The starting design is a nanobody modelled against the strands and adjoining loops of its target, a bacterial pyrimidine/purine nucleoside phosphorylase.

Target sequence: MTYISPSQFANVSVTCKANLYFDGRVVSHSLTFADGSRKTLGLIYPGSYRFNTEAAEKMEIISGSCRVRIGGQEKWIGFAAGTWFEVPGNSSFEIAVEEGITEYVCSFV

Starting nanobody: QLQLVESGGGLVQAGGSMRLSCAASRNVIDYEMGWHRQAPGKQRELVAKILDESTYYADSVKGRFTISRDNTKNTVYLQMNSLKVEDTAVYYCAAFRPRSRGLYWGQGTQVTVSS

Folding the sequences together gives this model.
Amino acid sequence: MTYISPSQFANVSVTCKANLYFDGRVVSHSLTFADGSRKTLGLIYPGSYRFNTEAAEKMEIISGSCRVRIGGQEKWIGFAAGTWFEVPGNSSFEIAVEEGITEYVCSFV
Amino acid sequence: QLQLVESGGGLVQAGGSMRLSCAASRNVIDYEMGWHRQAPGKQRELVAKILDESTYYADSVKGRFTISRDNTKNTVYLQMNSLKVEDTAVYYCAAFRPRSRGLYWGQGTQVTVSS
Repeated sequence: MTYISPSQFANVSVTCKANLYFDGRVVSHSLTFADGSRKTLGLIYPGSYRFNTEAAEKMEIISGSCRVRIGGQEKWIGFAAGTWFEVPGNSSFEIAVEEGITEYVCSFV
Repeated sequence: QLQLVESGGGLVQAGGSMRLSCAASRNVIDYEMGWHRQAPGKQRELVAKILDESTYYADSVKGRFTISRDNTKNTVYLQMNSLKVEDTAVYYCAAFRPRSRGLYWGQGTQVTVSS
């Protein structure tokens, strides 16, 4: 699956209560689309964070940059705005933002 | 993993009522639970969802359908009243929890509303 999210999503349900991680250094809001698909829109402040995954997901970087290491792998790979990476279900990833705020769209597959 | 199993579907006459159940294989108290449906030849659509005490309903079902949950039984319900032929679809249960990065679907239950 290779695509760039549009700059706007229309006709979505937004959950007003934010998802907060790491004392607010990672923040997202959940979107529910009419077809039942789910995404989150998120902000990542500088720092390094580890997430466990239950479902498979696609992380698309909208603004800023980051370095990512997928669970079970040793290598960190850089991602900038307009790029994306996928994480299997029942796995993990580490994501590091060196400076600025990285913005993303996460799609659950 | 989390498994979801729907039940309660079947054939019902227009104007009738039906209650769907979705049993989860483990505790789902922190999950946003929802019901979606897919009619033949159409895209799947959100019908109702519940997070904590907050509920949401699609305009097409508002006032007729009620979502509820019993966390002691790990079960979510969809009470469907005043059923219409256009409510005919396969109904799917979904569970979503962004903090664990989890999204799960049941296999669906057929609801057929006859005129």

Numbering runs sequentially along each chain, with no antibody scheme. The binder's CDR3 supplies much of the interface: Phe96 and Leu103 lie against target Arg38 and Phe108, while residues 98 to 101 reach target Tyr21, Glu54 and Glu57. From CDR1, Arg26 pairs with target Glu54 and Glu32 with target Arg38, and the framework rests near target Gly36. Every structure and effect on binding here is a computational prediction, not an experimental measurement. Each variant mutates the best binder so far, called the reference.

What does E32D/F96Q do to the starting design?

It ranks lower, and the variant cannot be placed reliably. Binder Glu32 had a hydrogen bond to target Thr15 and a salt bridge to Arg38. Aspartate keeps the charge with less reach, while glutamine removes the ring beside target Phe108, so either could be responsible.

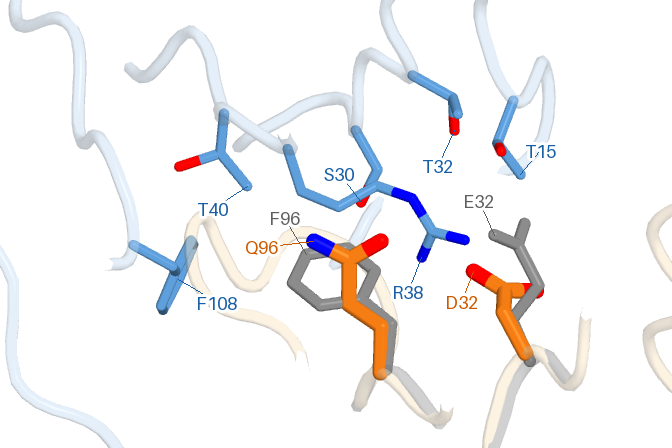
E32D/F96Q is overlaid on the reference pose near target Thr15, Arg38 and Phe108, with old side chains gray, new ones orange and target residues blue. These views use one predicted model apiece and draw its polar contacts as dashes; the text counts only contacts that most of the models share.

How does F96I/L103W fare?

The calculation disfavors it and leaves its pose uncertain. Both original side chains touch target Arg38 and Phe108. The replacements are still hydrophobic, which suggests that shape matters on this patch as well as nonpolar character.

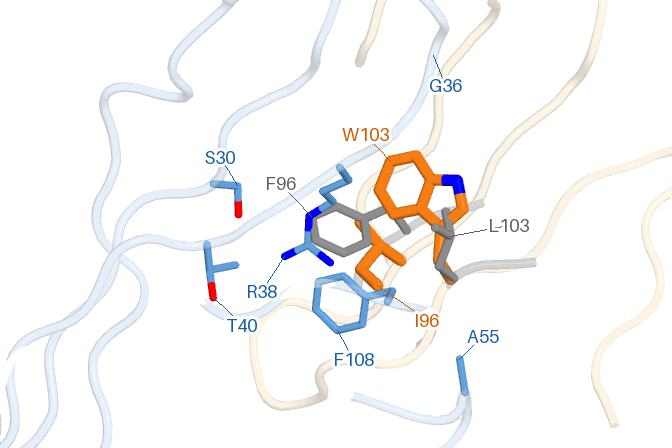
F96I/L103W is shown with target Gly36, Arg38 and Phe108.

What follows from K49S/L103Y/Y104R?

The predicted effect is negative, with no dependable pose. In the reference, binder Lys49 hydrogen-bonds to target Ser13 and Thr32, and binder Tyr104 to target Glu54. Serine may fall short, tyrosine may fit differently from leucine, and arginine may not replace a ring despite its complementary charge.

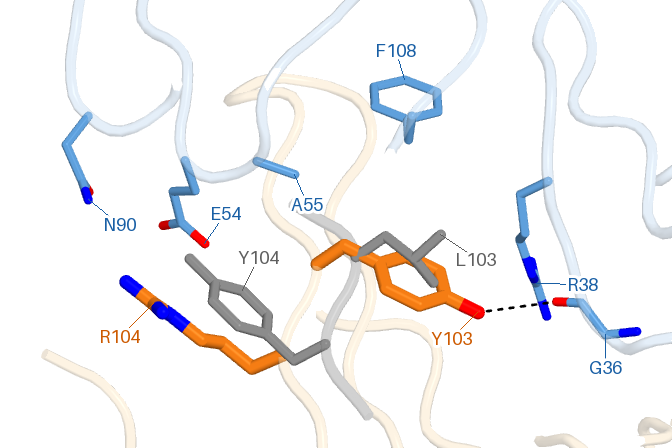
L103Y and Y104R appear with target Arg38, Glu54 and Phe108.

Where does F96Y/Y104R rank?

It ranks lower, and its placement is unresolved. The mutations alter the rings that meet target Phe108 and Glu54. Y104R is shared with the previous variant and so is a suspect, but neither variant isolates it.

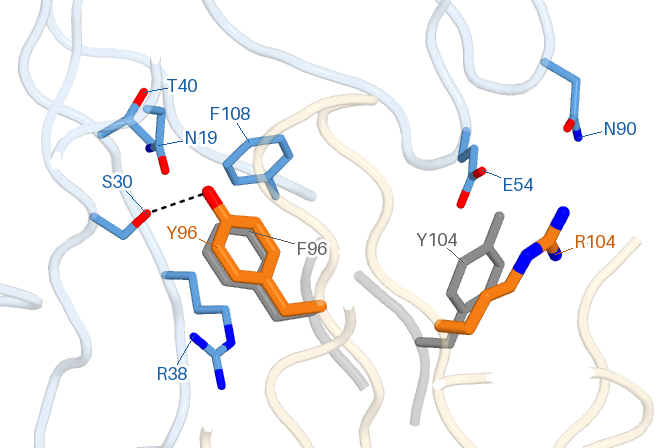
F96Y/Y104R is drawn beside target Arg38, Glu54 and Phe108.

What is the effect of E53D/P98A/R99F?

It is computed to be favorable, and this variant becomes the reference. Binder Arg99 touched target Tyr21 and hydrogen-bonded to the Leu20 backbone; Phe99 instead nestles among target Tyr21, Phe51, Glu57, Met59, Phe93 and Tyr104. That largely aromatic, nonpolar setting plausibly suits a phenyl ring. Binder Ala98 keeps the backbone hydrogen bond to target Tyr21 but loses proline's contact with Asn19, and binder position 53 has no steady partner before or after.

Elsewhere, binder Leu51 and Asp52 gain contacts with target Lys17, binder Leu46 and Ser100 lose hydrogen bonds, and binder Lys49 ends up near the like charge of target Arg38. The gain belongs to the mutations as a set.

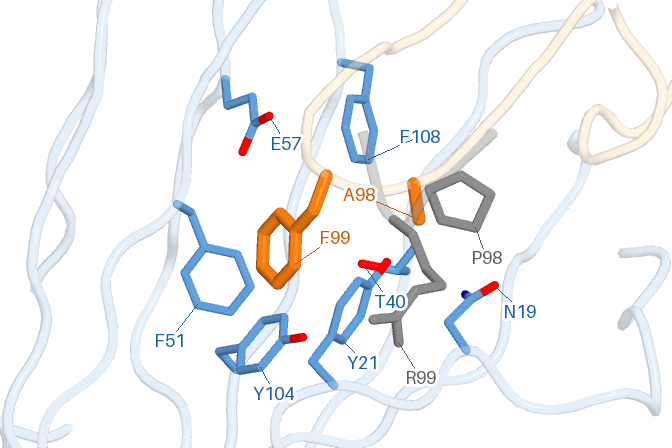
P98A and R99F are shown near target Asn19, Tyr21 and Phe51, with the old binder overlaid on the new pose.

How does R26F/E32F/G102S compare?

It ranks far lower and has no reliable pose. The phenylalanines remove the charges that pair with target Glu54 and Arg38, a likely cost. Serine also adds bulk where binder Gly102 only grazes target Ala55 and Phe108.

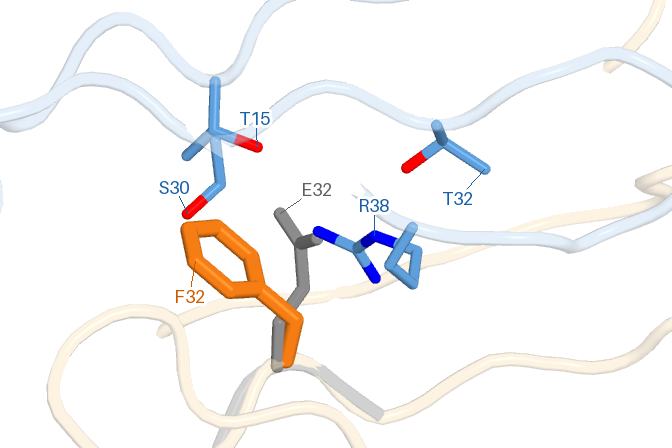
E32F is overlaid on the reference pose beside target Thr15 and Arg38.

What happens with E32G/F96Y?

The calculation strongly disfavors it and cannot settle on a placement. Glycine deletes the side chain that engages target Thr15 and Arg38. That looks more disruptive than adding a hydroxyl to the ring beside target Ser30 and Thr40, though the pair does not separate them.

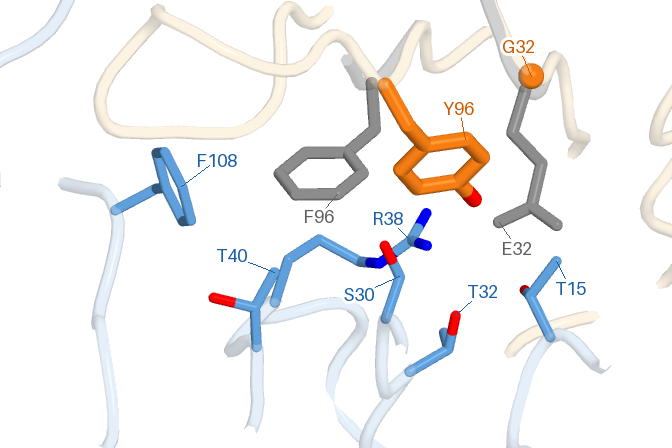
E32G/F96Y is laid onto the reference pose near target Thr15, Ser30 and Arg38.

What does E32Q/R101Y/Y104P bring?

The predicted effect is strongly negative, and the pose is uncertain. In this reference, binder Glu32 and Arg101 form salt bridges with target Arg38 and Glu54, respectively, which neutral replacements cannot do. Proline also lacks tyrosine's means of hydrogen-bonding to target Glu54 and may distort the loop.

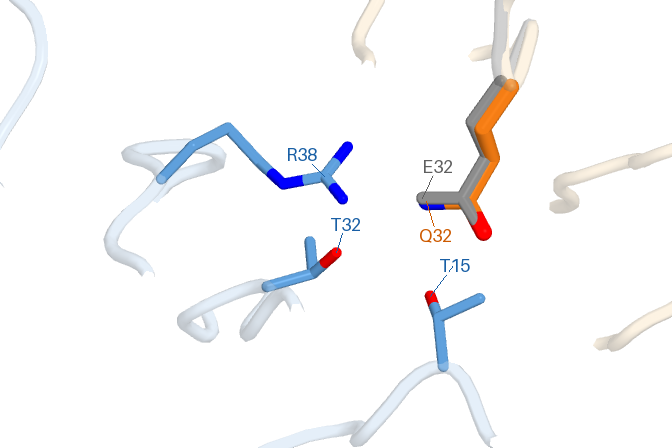
E32Q is superimposed on the reference pose with target Thr15, Thr32 and Arg38.

Where does S100D/G102A land?

It ranks much lower, without a trustworthy pose. Binder Ser100 makes backbone hydrogen bonds with target Asn52 and Glu54. Aspartate would bring negative charge to an already acidic region, and alanine may restrict a turn that glycine allows.

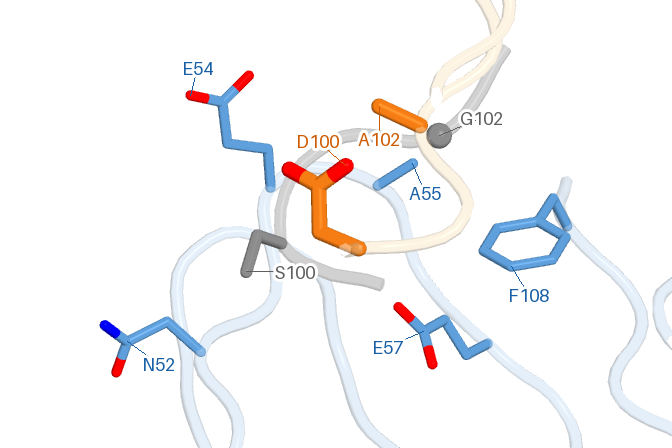
S100D/G102A is overlaid on the reference pose near target Asn52, Glu54 and Ala55.

How does the calculation treat F96Y/S100T?

It strongly disfavors the pair and finds no convincing placement. Both mutations are conservative, and the old contacts do not explain so large a drop. Threonine's branching might disturb the backbone pairing with target Asn52 and Glu54.

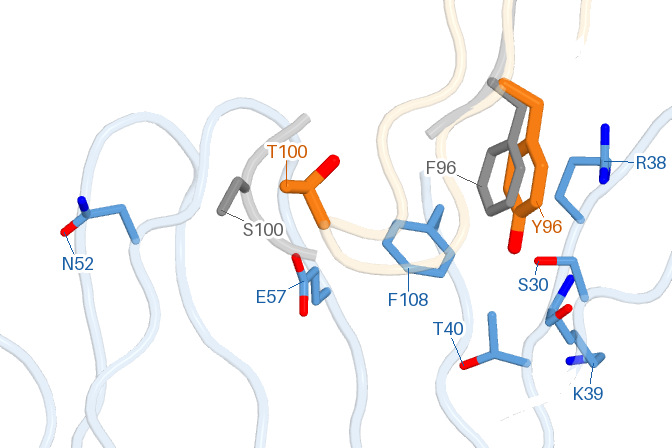
F96Y/S100T is laid onto the reference pose beside target Arg38, Asn52 and Phe108.

What comes of E32S/A98Y/R101H?

It is computed to be highly unfavorable, with the pose unresolved. The charged partners of target Arg38 and Glu54 are again replaced. Tyrosine may also crowd the spot where the backbone of binder Ala98 bonds to target Tyr21.

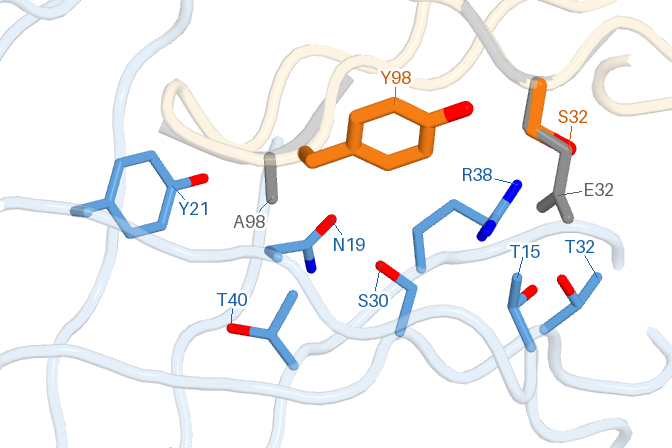
E32S and A98Y are overlaid on the reference pose near target Thr15, Tyr21 and Arg38.

How does R97N/Y104H fare?

It ranks far higher and becomes the reference. Binder His104 keeps the hydrogen bond that tyrosine made to target Glu54 and also lies against that residue, so the smaller polar ring may fit better. Binder position 97 has no steady target contact in either form, so any contribution is probably indirect.

Binder Tyr31 and Leu46 regain hydrogen bonds to target Glu54 and Ala34, and binder Phe99 reaches target Asn19. The contacts with target Lys17 and the hydrogen bond to Thr15 disappear. These exchanges do not clearly account for the size of the gain.

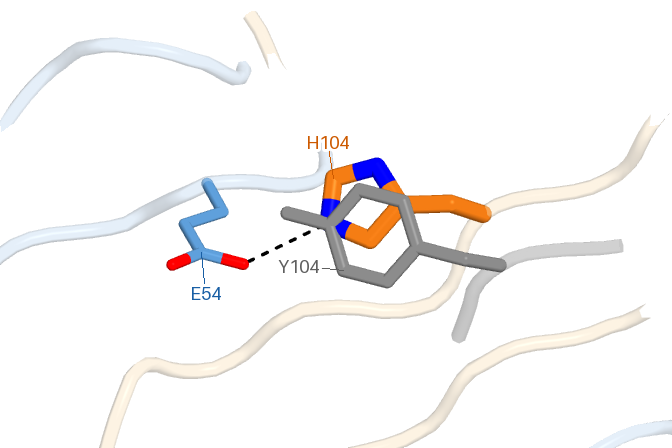
Y104H is shown beside target Glu54.

What happens with K49H/L103F?

The predicted effect is positive, and both mutations pass into the reference. Binder Lys49 hydrogen-bonded to target Thr32 but sat near the positive Arg38; histidine simply rests against Thr32 and, being mostly neutral, may ease that repulsion. Binder Phe103 retains leucine's contacts with target Arg38 and Phe108 and adds Ser37, consistent with a flat ring covering more surface. Either mutation or both may help.

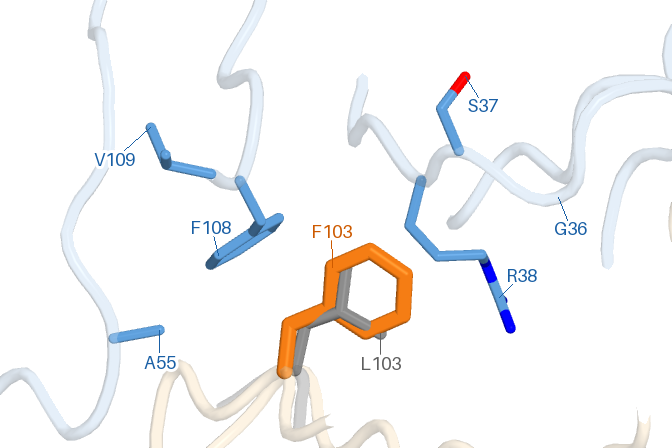
L103F appears with target Ser37, Arg38 and Phe108.

Where does F96L/F99Y/R101N rank?

It ranks far lower and cannot be positioned with confidence. In the reference, binder Arg101 stretches along target Phe51, Thr53 and Phe108 and forms a salt bridge with Glu57, a role that short, neutral asparagine is unlikely to fill. The other mutations remove a ring beside target Arg38 and add a hydroxyl near Tyr21.

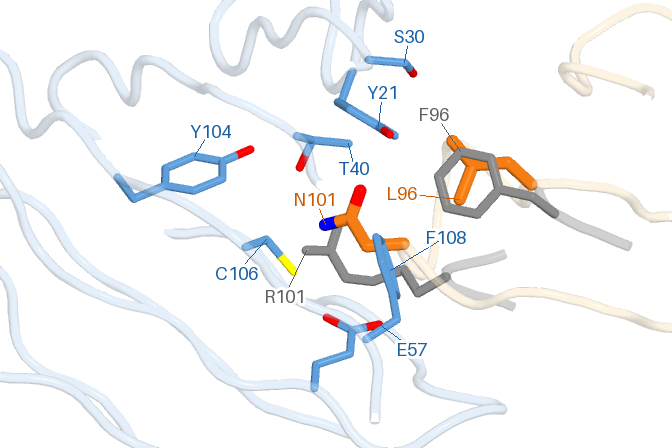
F96L and R101N are drawn with target Tyr21, Glu57 and Phe108.

What is the effect of R26N/E32F/S100R?

It is strongly disfavored by the calculation, and no clear pose emerges. The CDR1 charges facing target Glu54 and Arg38 are gone. Arginine might suit the acidic surroundings, but it is much larger than binder Ser100, which fits closely against target Glu54.

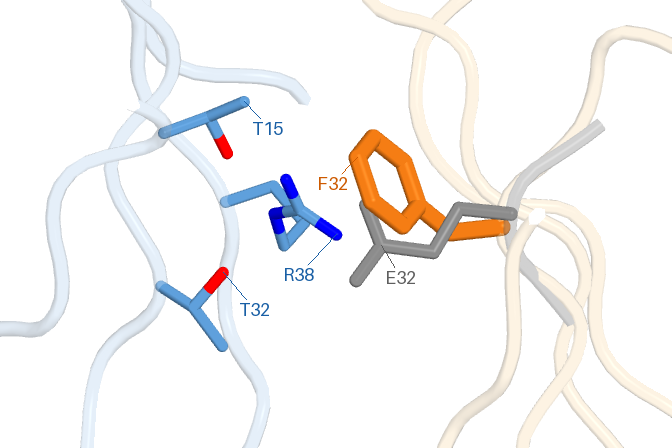
E32F is superimposed on the reference pose near target Thr15, Thr32 and Arg38.

How does E32Q/G102R compare?

It is computed to be very unfavorable, with an uncertain placement. Glutamine preserves glutamate's size but not its salt bridge to target Arg38. Arginine may also be hard to accommodate where glycine only brushes target Glu54 and Ala55.

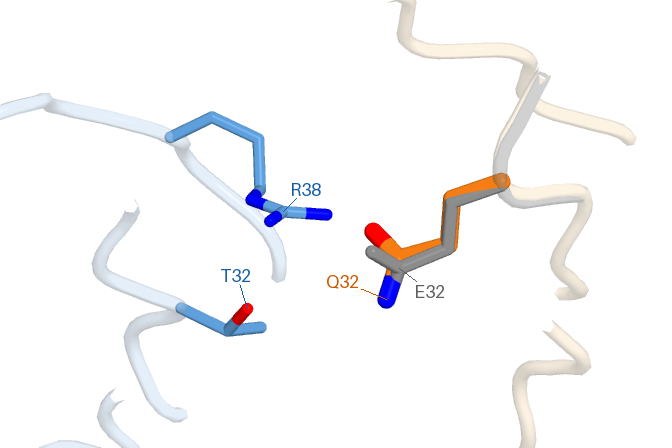
E32Q is overlaid on the reference pose beside target Thr32 and Arg38.

What follows from Y56S/F103W?

The predicted effect is strongly negative. Binder Trp103 still meets target Arg38 and Phe108 but exchanges Ser37 for Gly36, while binder position 56 loses a faint contact with target Ser13. Tryptophan may be too bulky, or the tyrosine may support the nanobody's own structure; these small contact changes leave the cause open.

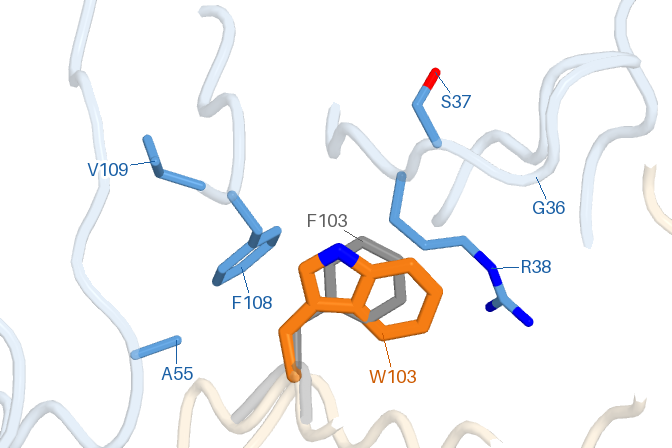
F103W is shown with target Gly36, Ser37, Arg38 and Phe108.

Where does S100D/R101Y land?

It ranks far lower, and its position on the target is undetermined. In the reference, binder Ser100 hydrogen-bonds to target Glu54, and binder Arg101 forms a salt bridge with target Glu57. The mutations add a negative charge and remove a positive one beside these acidic residues, which probably turns attraction into repulsion.

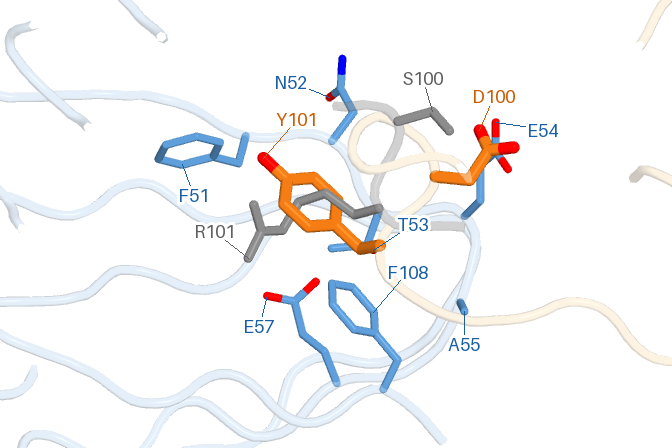
S100D/R101Y is laid onto the reference pose near target Phe51, Glu54 and Glu57.

What does F96Y/A98P do?

It ranks about level with the reference, which is retained. Binder Tyr96 keeps the contacts with target Arg38 and Phe108 and adds a hydrogen bond to Ser30. Proline restores contact with target Asn19, while binder Arg101 loses touch with target Phe108. Tyrosine thus appears tolerated here, so the earlier losses involving F96Y may reflect its companion mutations or the different references.

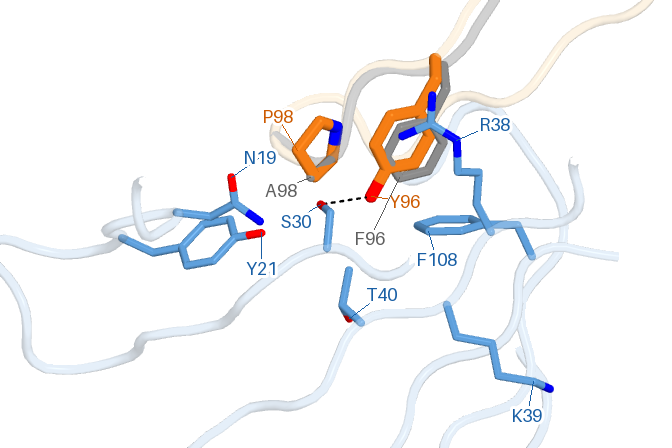
F96Y/A98P is shown with target Asn19, Tyr21, Ser30, Arg38 and Phe108.

The best design overall carries K49H/E53D/R97N/P98A/R99F/L103F/Y104H. It ranks far higher than the starting nanobody, and its interface is predicted with confidence.

Final nanobody: QLQLVESGGGLVQAGGSMRLSCAASRNVIDYEMGWHRQAPGKQRELVAHILDDSTYYADSVKGRFTISRDNTKNTVYLQMNSLKVEDTAVYYCAAFNAFSRGFHWGQGTQVTVSS

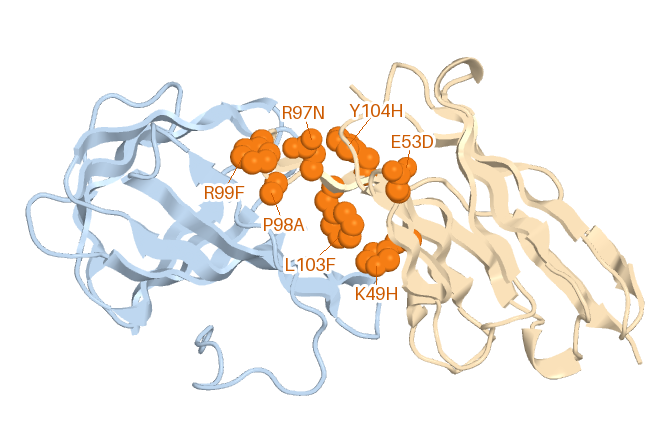
The whole final complex is shown with the target pale blue, the binder pale orange and the side chains that differ from the start as orange spheres.

Against this target, the predictions favor a binder that combines moderately sized rings with matched charges, although each preference is inferred from mutations made in groups. Target Arg38 and Phe108 are best met by phenylalanine at binder position 103 and phenylalanine, or possibly tyrosine, at 96. Target Tyr21 suits phenylalanine at binder position 99, preceded by alanine or proline. Target Arg38 also calls for binder Glu32, with histidine rather than lysine nearby at 49. On the acidic side, binder Arg101 pairs with target Glu57, while binder Arg26, Tyr31, Ser100 and His104 gather around target Glu54.

The calculation disfavors every variant that replaces binder Glu32 or alters the Ser100, Arg101 and Gly102 stretch, so those charges are best kept and the residues flanking the arginine left small. The predictions also argue against a nonaromatic side chain at binder position 96, tryptophan at 103, and arginine or proline at 104.